# Reading a minibinder interface on L-fucose mutarotase

Let's begin with the surface our binder covers. The target is bacterial L-fucose mutarotase, and the site joins two neighboring patches. One runs from a loop into a helix, offering proline, glutamate, serine and cysteine. The other is a helical stretch where aromatic rings sit among charged side chains.

Here is the target: MLKGISPLISPELLKILCEMGHGDEILLADANYPAESCGPKVVRADGIDIPSLLKGIMDLFPLDTYVNENVILMSPNEGKPSIWEKYEEILKASGEDVRIGTLSRFDFYERASKAYAVVATGERALYANIILKKGVIGL

And here is our 80-residue starting minibinder: SEFMRRVRELVPRLEGASGAQLQQVFREYLPLMRRRSDEMERRAGDPGADAAAEQREFRQAFDVFMDAFIQAEREWAARQ

Computed backbone of the complex, before any changes:
Amino acid sequence: MLKGISPLISPELLKILCEMGHGDEILLADANYPAESCGPKVVRADGIDIPSLLKGIMDLFPLDTYVNENVILMSPNEGKPSIWEKYEEILKASGEDVRIGTLSRFDFYERASKAYAVVATGERALYANIILKKGVIGL
Amino acid sequence: SEFMRRVRELVPRLEGASGAQLQQVFREYLPLMRRRSDEMERRAGDPGADAAAEQREFRQAFDVFMDAFIQAEREWAARQ
């Protein structure tokens, strides 16, 4: 355990967050996402929900401000998943310049397949996948 | 259509697949779908285009493959 770092962030996840370069992306995947077979390296966070993990990550993780959208959500055909309200509150509280975009399922899966890493969580909510694009510190 | 036939040909390869085989099939699936999406985008200004039908087919191809793929990964994980 380190001061200022959420206990939900494993040493493996912390290493990945540090190693990511400017513009690299990380997926926080819900339990329905086929994380082990879709491309990037996998970090397990079994039993951890995405809002709790996101809150800890956003304390550490700068968002890329050189792009129009630095947080990507997977859009359902209709409606707005209720979990998105939790994400919006967490992201707003982070103080980062948050620019949320959405992608259809195919475009989301394609984008996620090129991510630096996938965090496989225990989140059971549908359409809970979220991609974060890393920026630079001190902007 | 030839696009739908090519997508459907990937599905049998998912049965009993290992993690490595699932990755390989997924790597073949993505370019096939991306190429089709690009073709549909190029045709967007075509006055004779049946864009609604092409979008329905694209969505169907996605659903057919991804439903099978997710099930196959679950089955593989259960064997681990």

The binder's second and third helices lie across both patches, around target residues P34 to C38 and R105 to S113. Every structure and effect we discuss comes from computation, with nothing measured by experiment. Each mutant carries swaps in the binder, and is built from and compared with the best design so far, the current lead.

## 1. Positions 30 and 66

We swap L to Y at position 30 and M to L at position 66, and predicted affinity goes down. In the current lead, L30 on helix 2 rests against the target's E110, and M66 on helix 3 against its Y109. The mutant cannot be placed reliably, so we can't see which swap hurts. We keep the starting design.

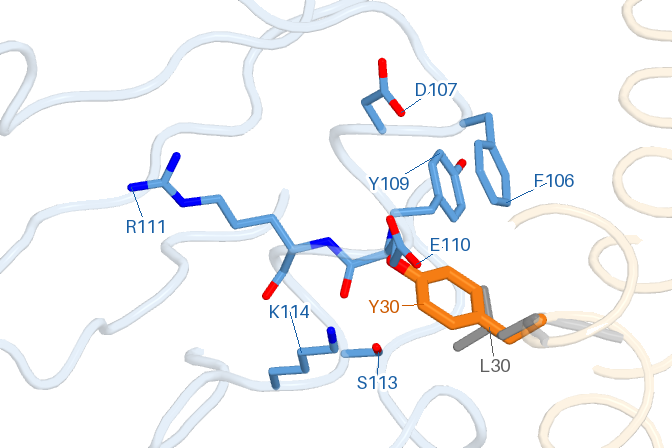
L to Y at position 30, overlaid on the earlier pose, with the old side chain gray, the new one orange, and target residues including F106, Y109 and E110 blue. The close-ups each come from a single predicted structure, whose polar contacts are dashed; the text counts only contacts that most of the models share.

## 2. Position 26

With F to Y at position 26, the binder is predicted to hold the target more firmly. Either ring, on helix 2, lies against the target's C38, while the binder's E73 gains contact with target E36. Tyrosine's hydroxyl may suit these partly polar surroundings, though no new hydrogen bond appears to explain the gain. We carry Y26 forward.

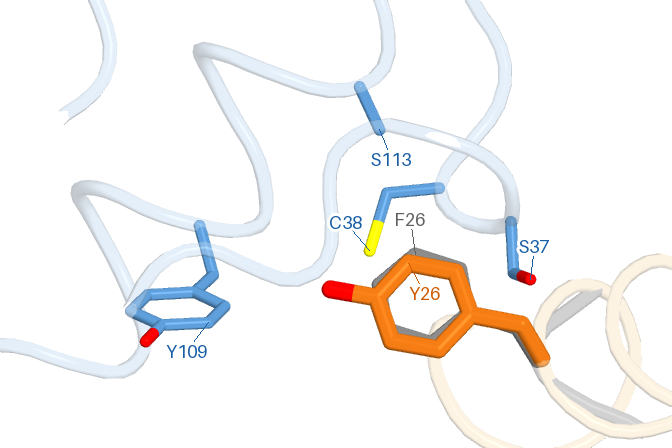
F to Y at position 26, beside target S37, C38, Y109 and S113.

## 3. Positions 34 and 58

Taken together, R to V at position 34 and F to Y at position 58 appear to strongly disfavor predicted binding. The binder's R34, on helix 2, forms salt bridges with target D107 and E110, and its F58, on helix 3, meets target F106. The mutant has no dependable pose. Valine cannot pair with those acids, a plausible cost, but the added hydroxyl could also contribute.

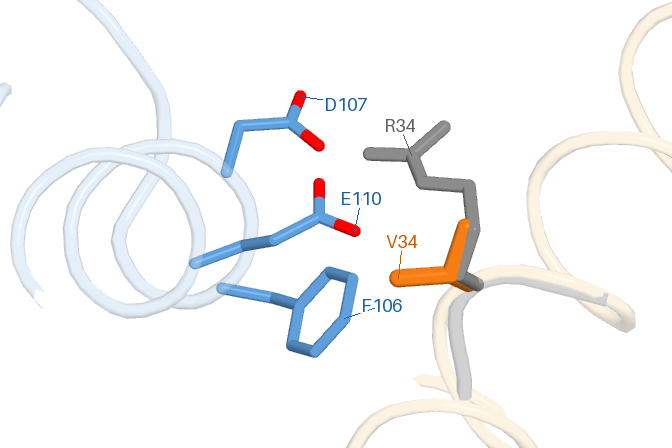
R to V at position 34, overlaid on the earlier pose near target F106, D107 and E110.

## 4. Position 73

Predicted affinity for the mutant with E to I at position 73 falls sharply. From helix 3, the glutamate touches target P34 and E36, and hydrogen-bonds to S37 and the backbone of E36 and S37. An isoleucine side chain cannot make such bonds, which probably explains why no convincing complex emerges.

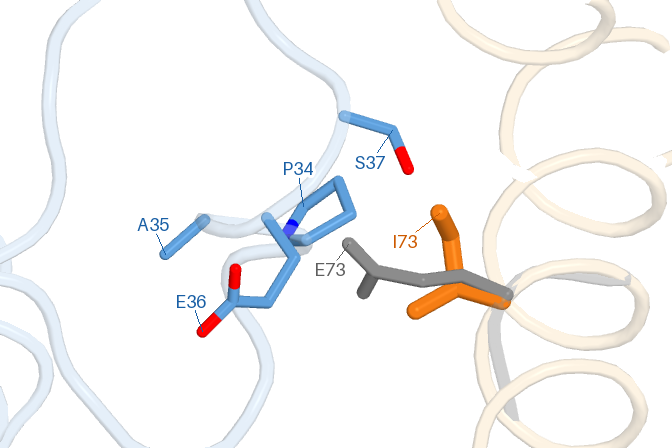
E to I at position 73, overlaid on the earlier pose near target P34, E36 and S37.

## 5. Positions 26 and 34

With Y to Q at position 26 and R to L at position 34, the modelled binder holds the target far less firmly. We remove both the ring against target C38 and the positive charge facing target D107 and E110. Either loss could matter, and the new contacts are too uncertain to read.

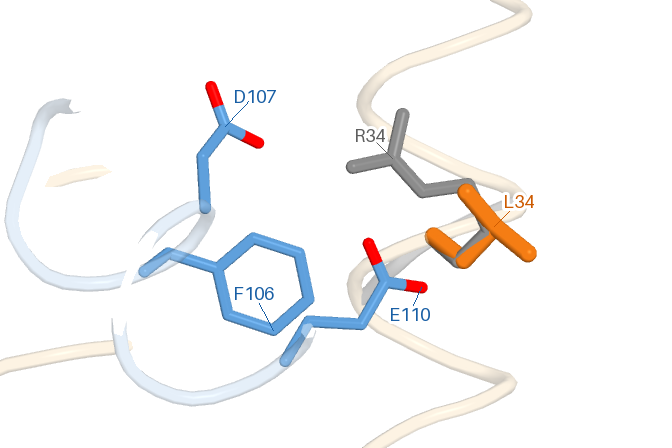
R to L at position 34, overlaid on the earlier pose near target F106, D107 and E110.

## 6. Positions 34 and 73

As a pair, R to K at position 34 and E to Y at position 73 appear to weigh heavily against computed binding. Lysine keeps the charge but may not span target D107 and E110 as arginine does. Tyrosine may be too bulky to reproduce glutamate's hydrogen bonds around target S37. Without a trustworthy pose, both remain inferences.

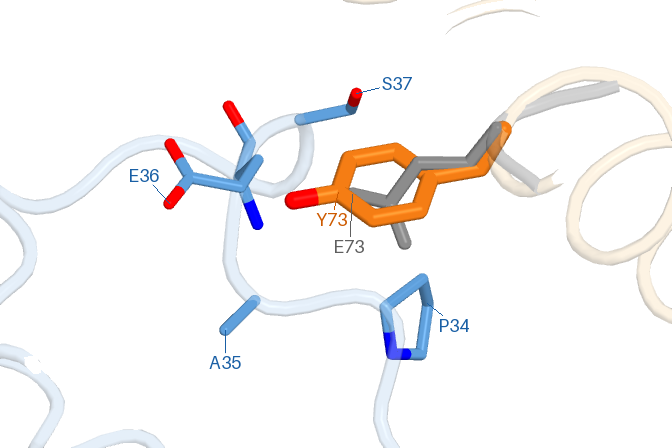
E to Y at position 73, overlaid on the earlier pose near target P34, E36 and S37.

## 7. Positions 19 and 73

We swap G to L at position 19 and E to D at position 73, and predicted affinity rises sharply. On helix 2, glycine only grazes target S37, whereas leucine covers E36 and S37. The shorter D73 lets go of target E36 but keeps the P34 contact and the hydrogen bonds to S37. The binder's L22 now reaches S37 too. This suggests a snugger fit around that serine, though we can't divide the credit. Both swaps join the current lead.

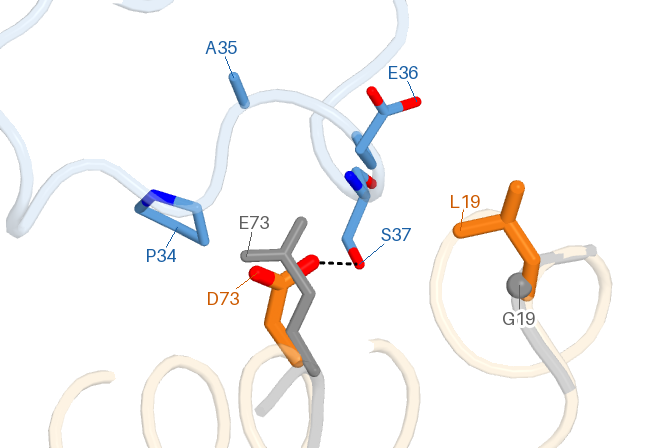
G to L at position 19 and E to D at position 73, around target P34, E36 and S37.

## 8. Position 73

Taken on its own, D to A at position 73 appears to greatly disfavor predicted binding. Alanine lacks the carboxylate that hydrogen-bonds to target S37 and its backbone, and the mutant's placement becomes uncertain. Recall the isoleucine result: small or large, a nonpolar side chain seems a poor substitute for an acid here.

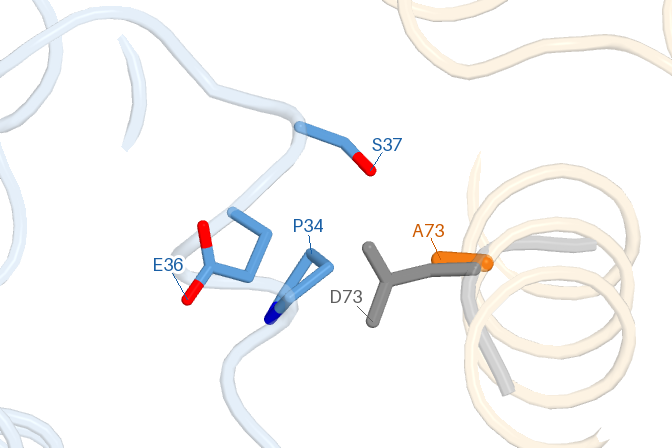
D to A at position 73, beside target P34, E36 and S37.

## 9. Position 34

Predicted affinity for the mutant with R to S at position 34 drops steeply. Arginine leans on target F106 and pairs with D107 and E110, while serine manages only a hydrogen bond to E110. The binder's L19, L30 and F62 lose contacts as well. This swap isolates position 34, and suggests that arginine's reach and charge support the wider interface.

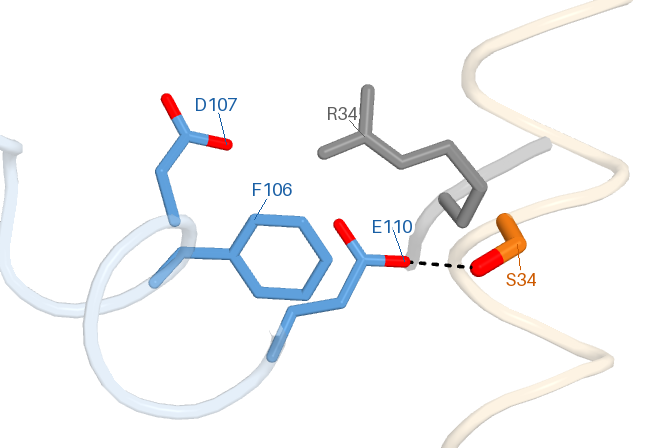
R to S at position 34, beside target F106, D107 and E110.

## 10. Positions 30 and 34

With L to F at position 30 and R to H at position 34, the binder is expected to hold on much less firmly. Phenylalanine extends leucine's contacts with target F106 and E110 to Y109 and S113. Elsewhere, binder Y29 meets target F106, and binder D67 pairs with target R105. Histidine, however, touches and hydrogen-bonds to E110 without arginine's salt bridges. The extra contacts apparently cannot compensate.

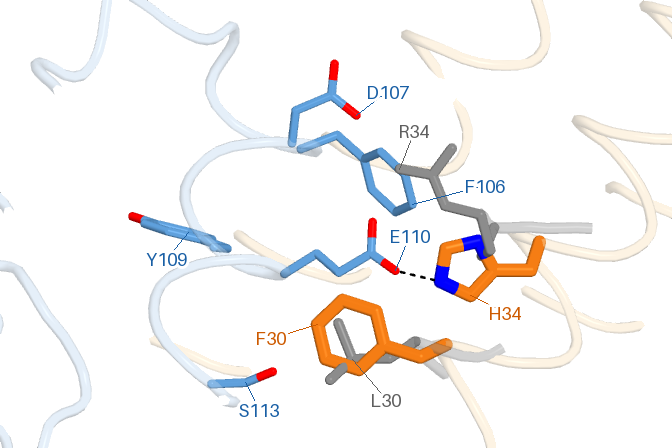
L to F at position 30 and R to H at position 34, facing target F106, D107, Y109 and E110.

## 11. Positions 26 and 62

Together, Y to I at position 26 and F to R at position 62 appear highly unfavorable for modelled binding. In the current lead, Y26 covers target C38, and F62 on helix 3 nestles among target R105, F106 and Y109. No reliable pose results, but we may suspect the missing rings, or repulsion between the new arginine and R105.

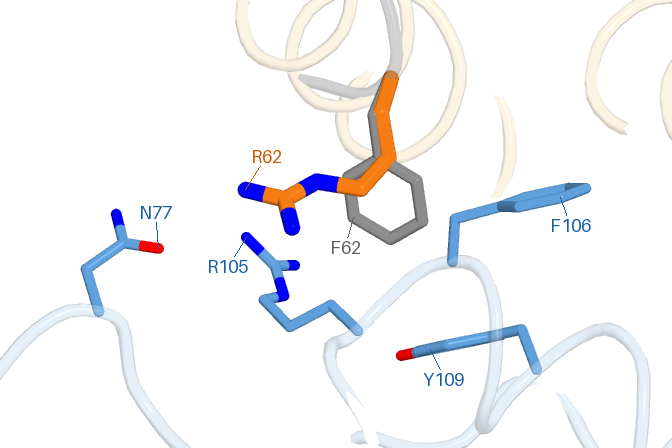
F to R at position 62, overlaid on the earlier pose near target R105, F106 and Y109.

## 12. Positions 23 and 31

We swap Q to R at position 23 and P to R at position 31, both on helix 2, and predicted affinity goes down. Like glutamine, R23 touches target S37 and hydrogen-bonds to the backbone of E36. Position 31 has no consistent contact either way. The binder's R34 slips off target F106, but otherwise the contacts explain little.

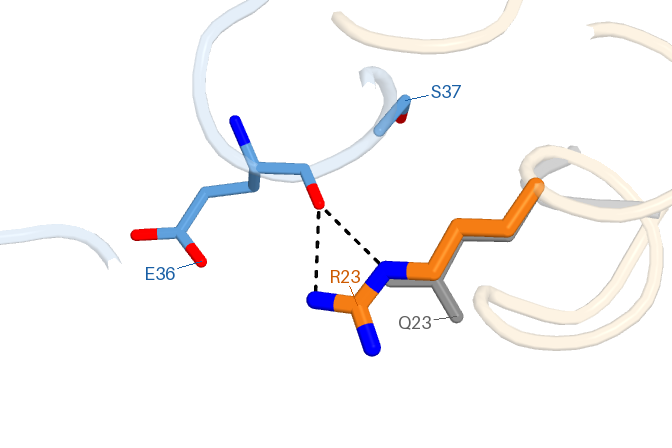
Q to R at position 23, beside target E36 and S37.

## 13. Positions 26 and 33

With Y to N at position 26 and M to Y at position 33, the predicted grip is far weaker. Asparagine offers target C38 much less surface than a ring does. Farther along helix 2, a rigid tyrosine replaces the flexible methionine against target F106 and might crowd it. The modelled complex is too uncertain to separate these possibilities.

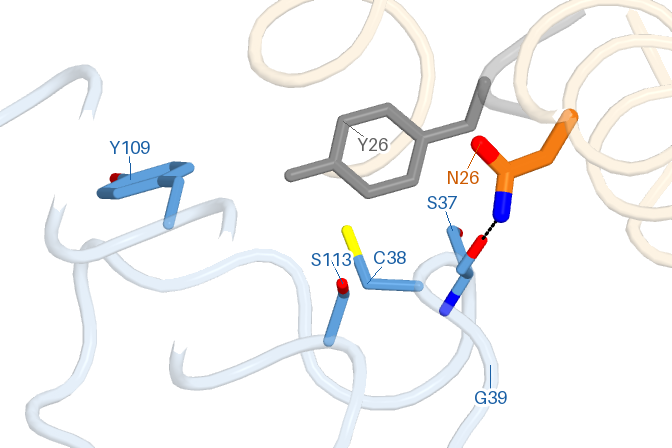
Y to N at position 26, near target S37, C38 and Y109.

## 14. Position 58

By itself, F to D at position 58 appears to strongly disfavor computed binding. Phenylalanine sits against target F106, while aspartate finds no lasting partner. The binder's L30 and R34 also leave F106, and its L22 leaves target S37. New contacts, including binder F3 on F106, don't make up the difference. That target ring seems to prefer hydrophobic company.

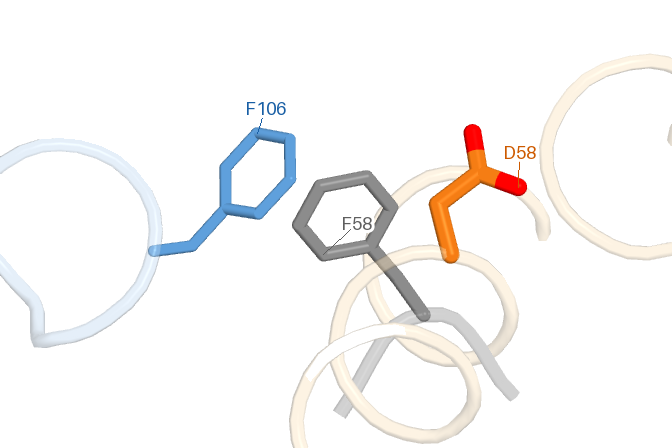
F to D at position 58, beside target F106.

## 15. Positions 24 and 77

We swap Q to E at position 24 and A to K at position 77, and predicted affinity stays about the same. Position 24, on helix 2, remains out of steady contact. On helix 3, lysine adds a salt bridge to target E36 but approaches the target's positive R44, while binder D73 sits near the negative E36. Attraction and repulsion may cancel. Neither swap is kept.

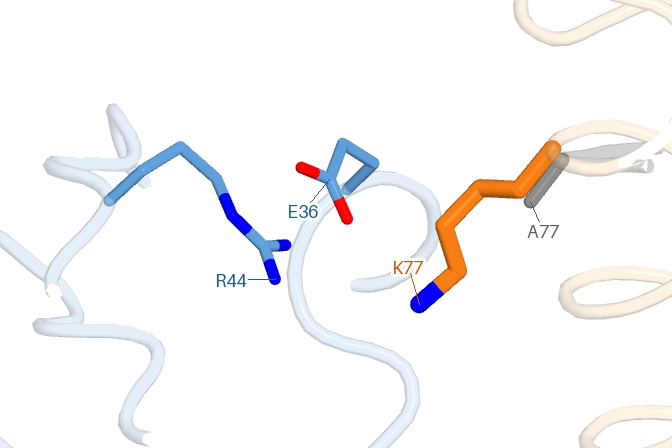
A to K at position 77, near target E36 and R44.

## 16. Positions 22 and 59

With L to V at position 22 and R to E at position 59, the modelled binder holds the target more firmly. On helix 2, the smaller valine draws back from target S37. On helix 3, an arginine that merely brushes target N77 becomes a glutamate paired with target R105. Binder Y29 and F69 also pick up target F106 and C38, respectively. The charge reversal is a tempting explanation, but it isn't tested alone. We carry both swaps forward.

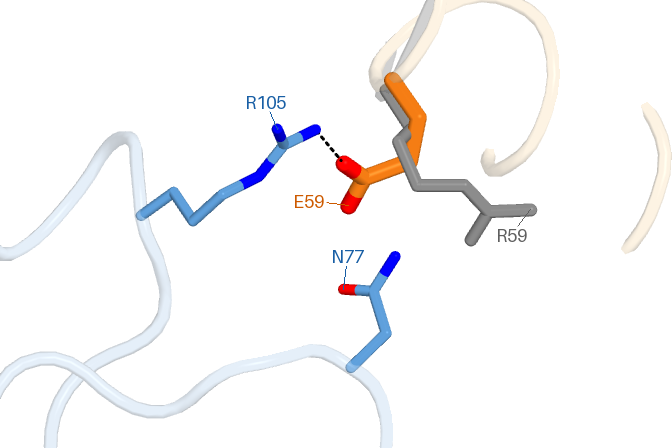
R to E at position 59, near target N77 and R105.

## 17. Positions 30 and 66

In combination, L to M at position 30 and M to R at position 66 appear to severely disfavor predicted binding. The current lead sets L30 against target F106 and E110, and M66 against target Y109. Burying a charge beside that tyrosine could be costly, as could losing leucine's shape, but we have no credible pose to check.

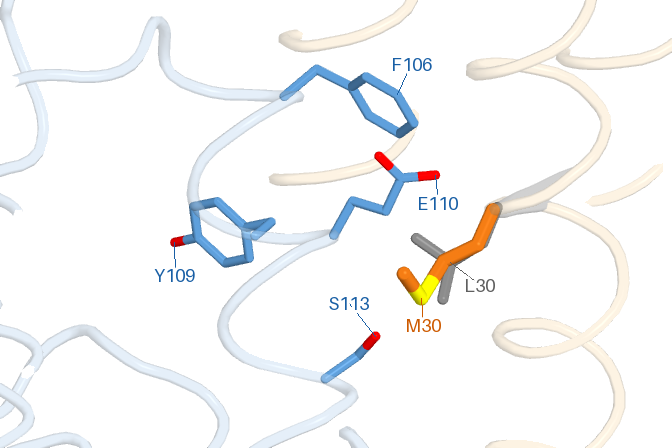
L to M at position 30, overlaid on the earlier pose near target F106, Y109 and E110.

## 18. Positions 62 and 63

We swap F to A at position 62 and D to E at position 63, and predicted affinity declines. Alanine gives up the ring's contacts with target R105, F106 and Y109. Glutamate, despite its matching charge, loses aspartate's salt bridge to R105, and binder E59 loses its own. This stretch of helix 3 seems to disengage.

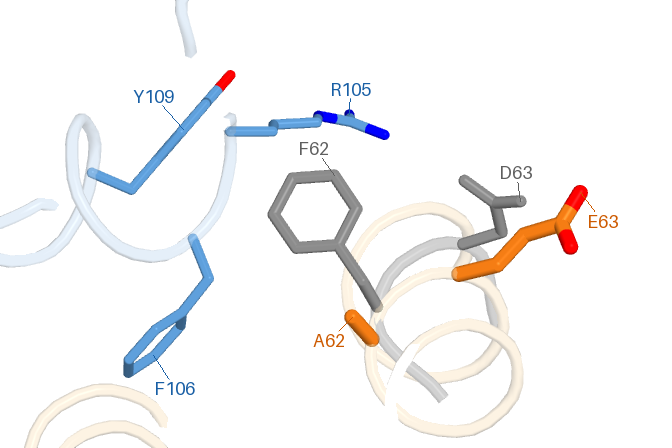
F to A at position 62 and D to E at position 63, facing target R105, F106 and Y109.

## 19. Positions 58 and 59

With F to M at position 58 and E to M at position 59, the binder is predicted to hold the target much less firmly. M58 fails to keep phenylalanine's contact with target F106, and M59 only skims target N77 instead of pairing with R105. Hydrophobic character alone apparently cannot replace a ring and a charge.

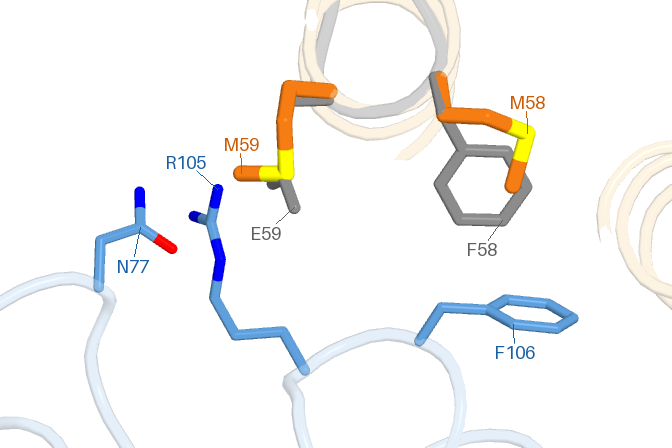
F to M at position 58 and E to M at position 59, near target N77, R105 and F106.

## What this target wants

Our best design overall is mutant 16, predicted to bind far better than the start. It carries G to L at position 19, L to V at position 22, F to Y at position 26, R to E at position 59 and E to D at position 73.

Here is its sequence: SEFMRRVRELVPRLEGASLAQVQQVYREYLPLMRRRSDEMERRAGDPGADAAAEQREFEQAFDVFMDAFIQADREWAARQ

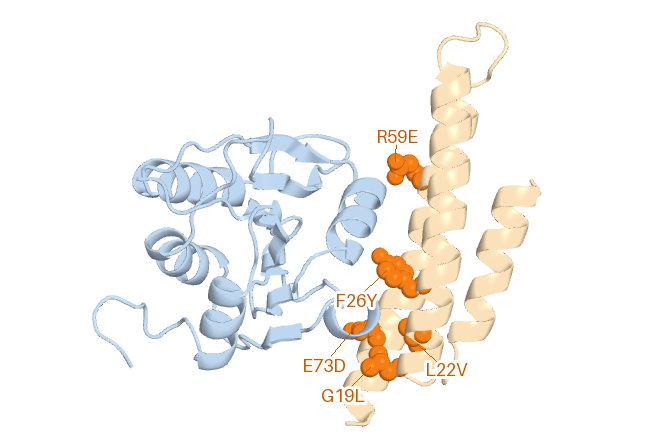
The whole final complex, with the target pale blue, the binder pale orange and side chains that differ from the start as orange spheres.

Around the target's P34 to C38, the predictions favor a hydrogen-bonding acid at binder position 73, best seen as aspartate alongside leucine at 19, and tyrosine at 26. Around the target's F106 and Y109, they favor a hydrophobic cradle: phenylalanines at binder positions 58 and 62, leucine at 30, and methionines at 33 and 66, although only 58 is tested alone. At the rim they favor complementary charge, with binder R34 facing target D107 and E110, and binder E59 and D63 facing target R105.

So the predictions advise against replacing the arginine at 34, removing the acid at 73, or putting charges into the hydrophobic cradle. They favor covering the target's rings while giving its serine and its charged rim well-matched partners.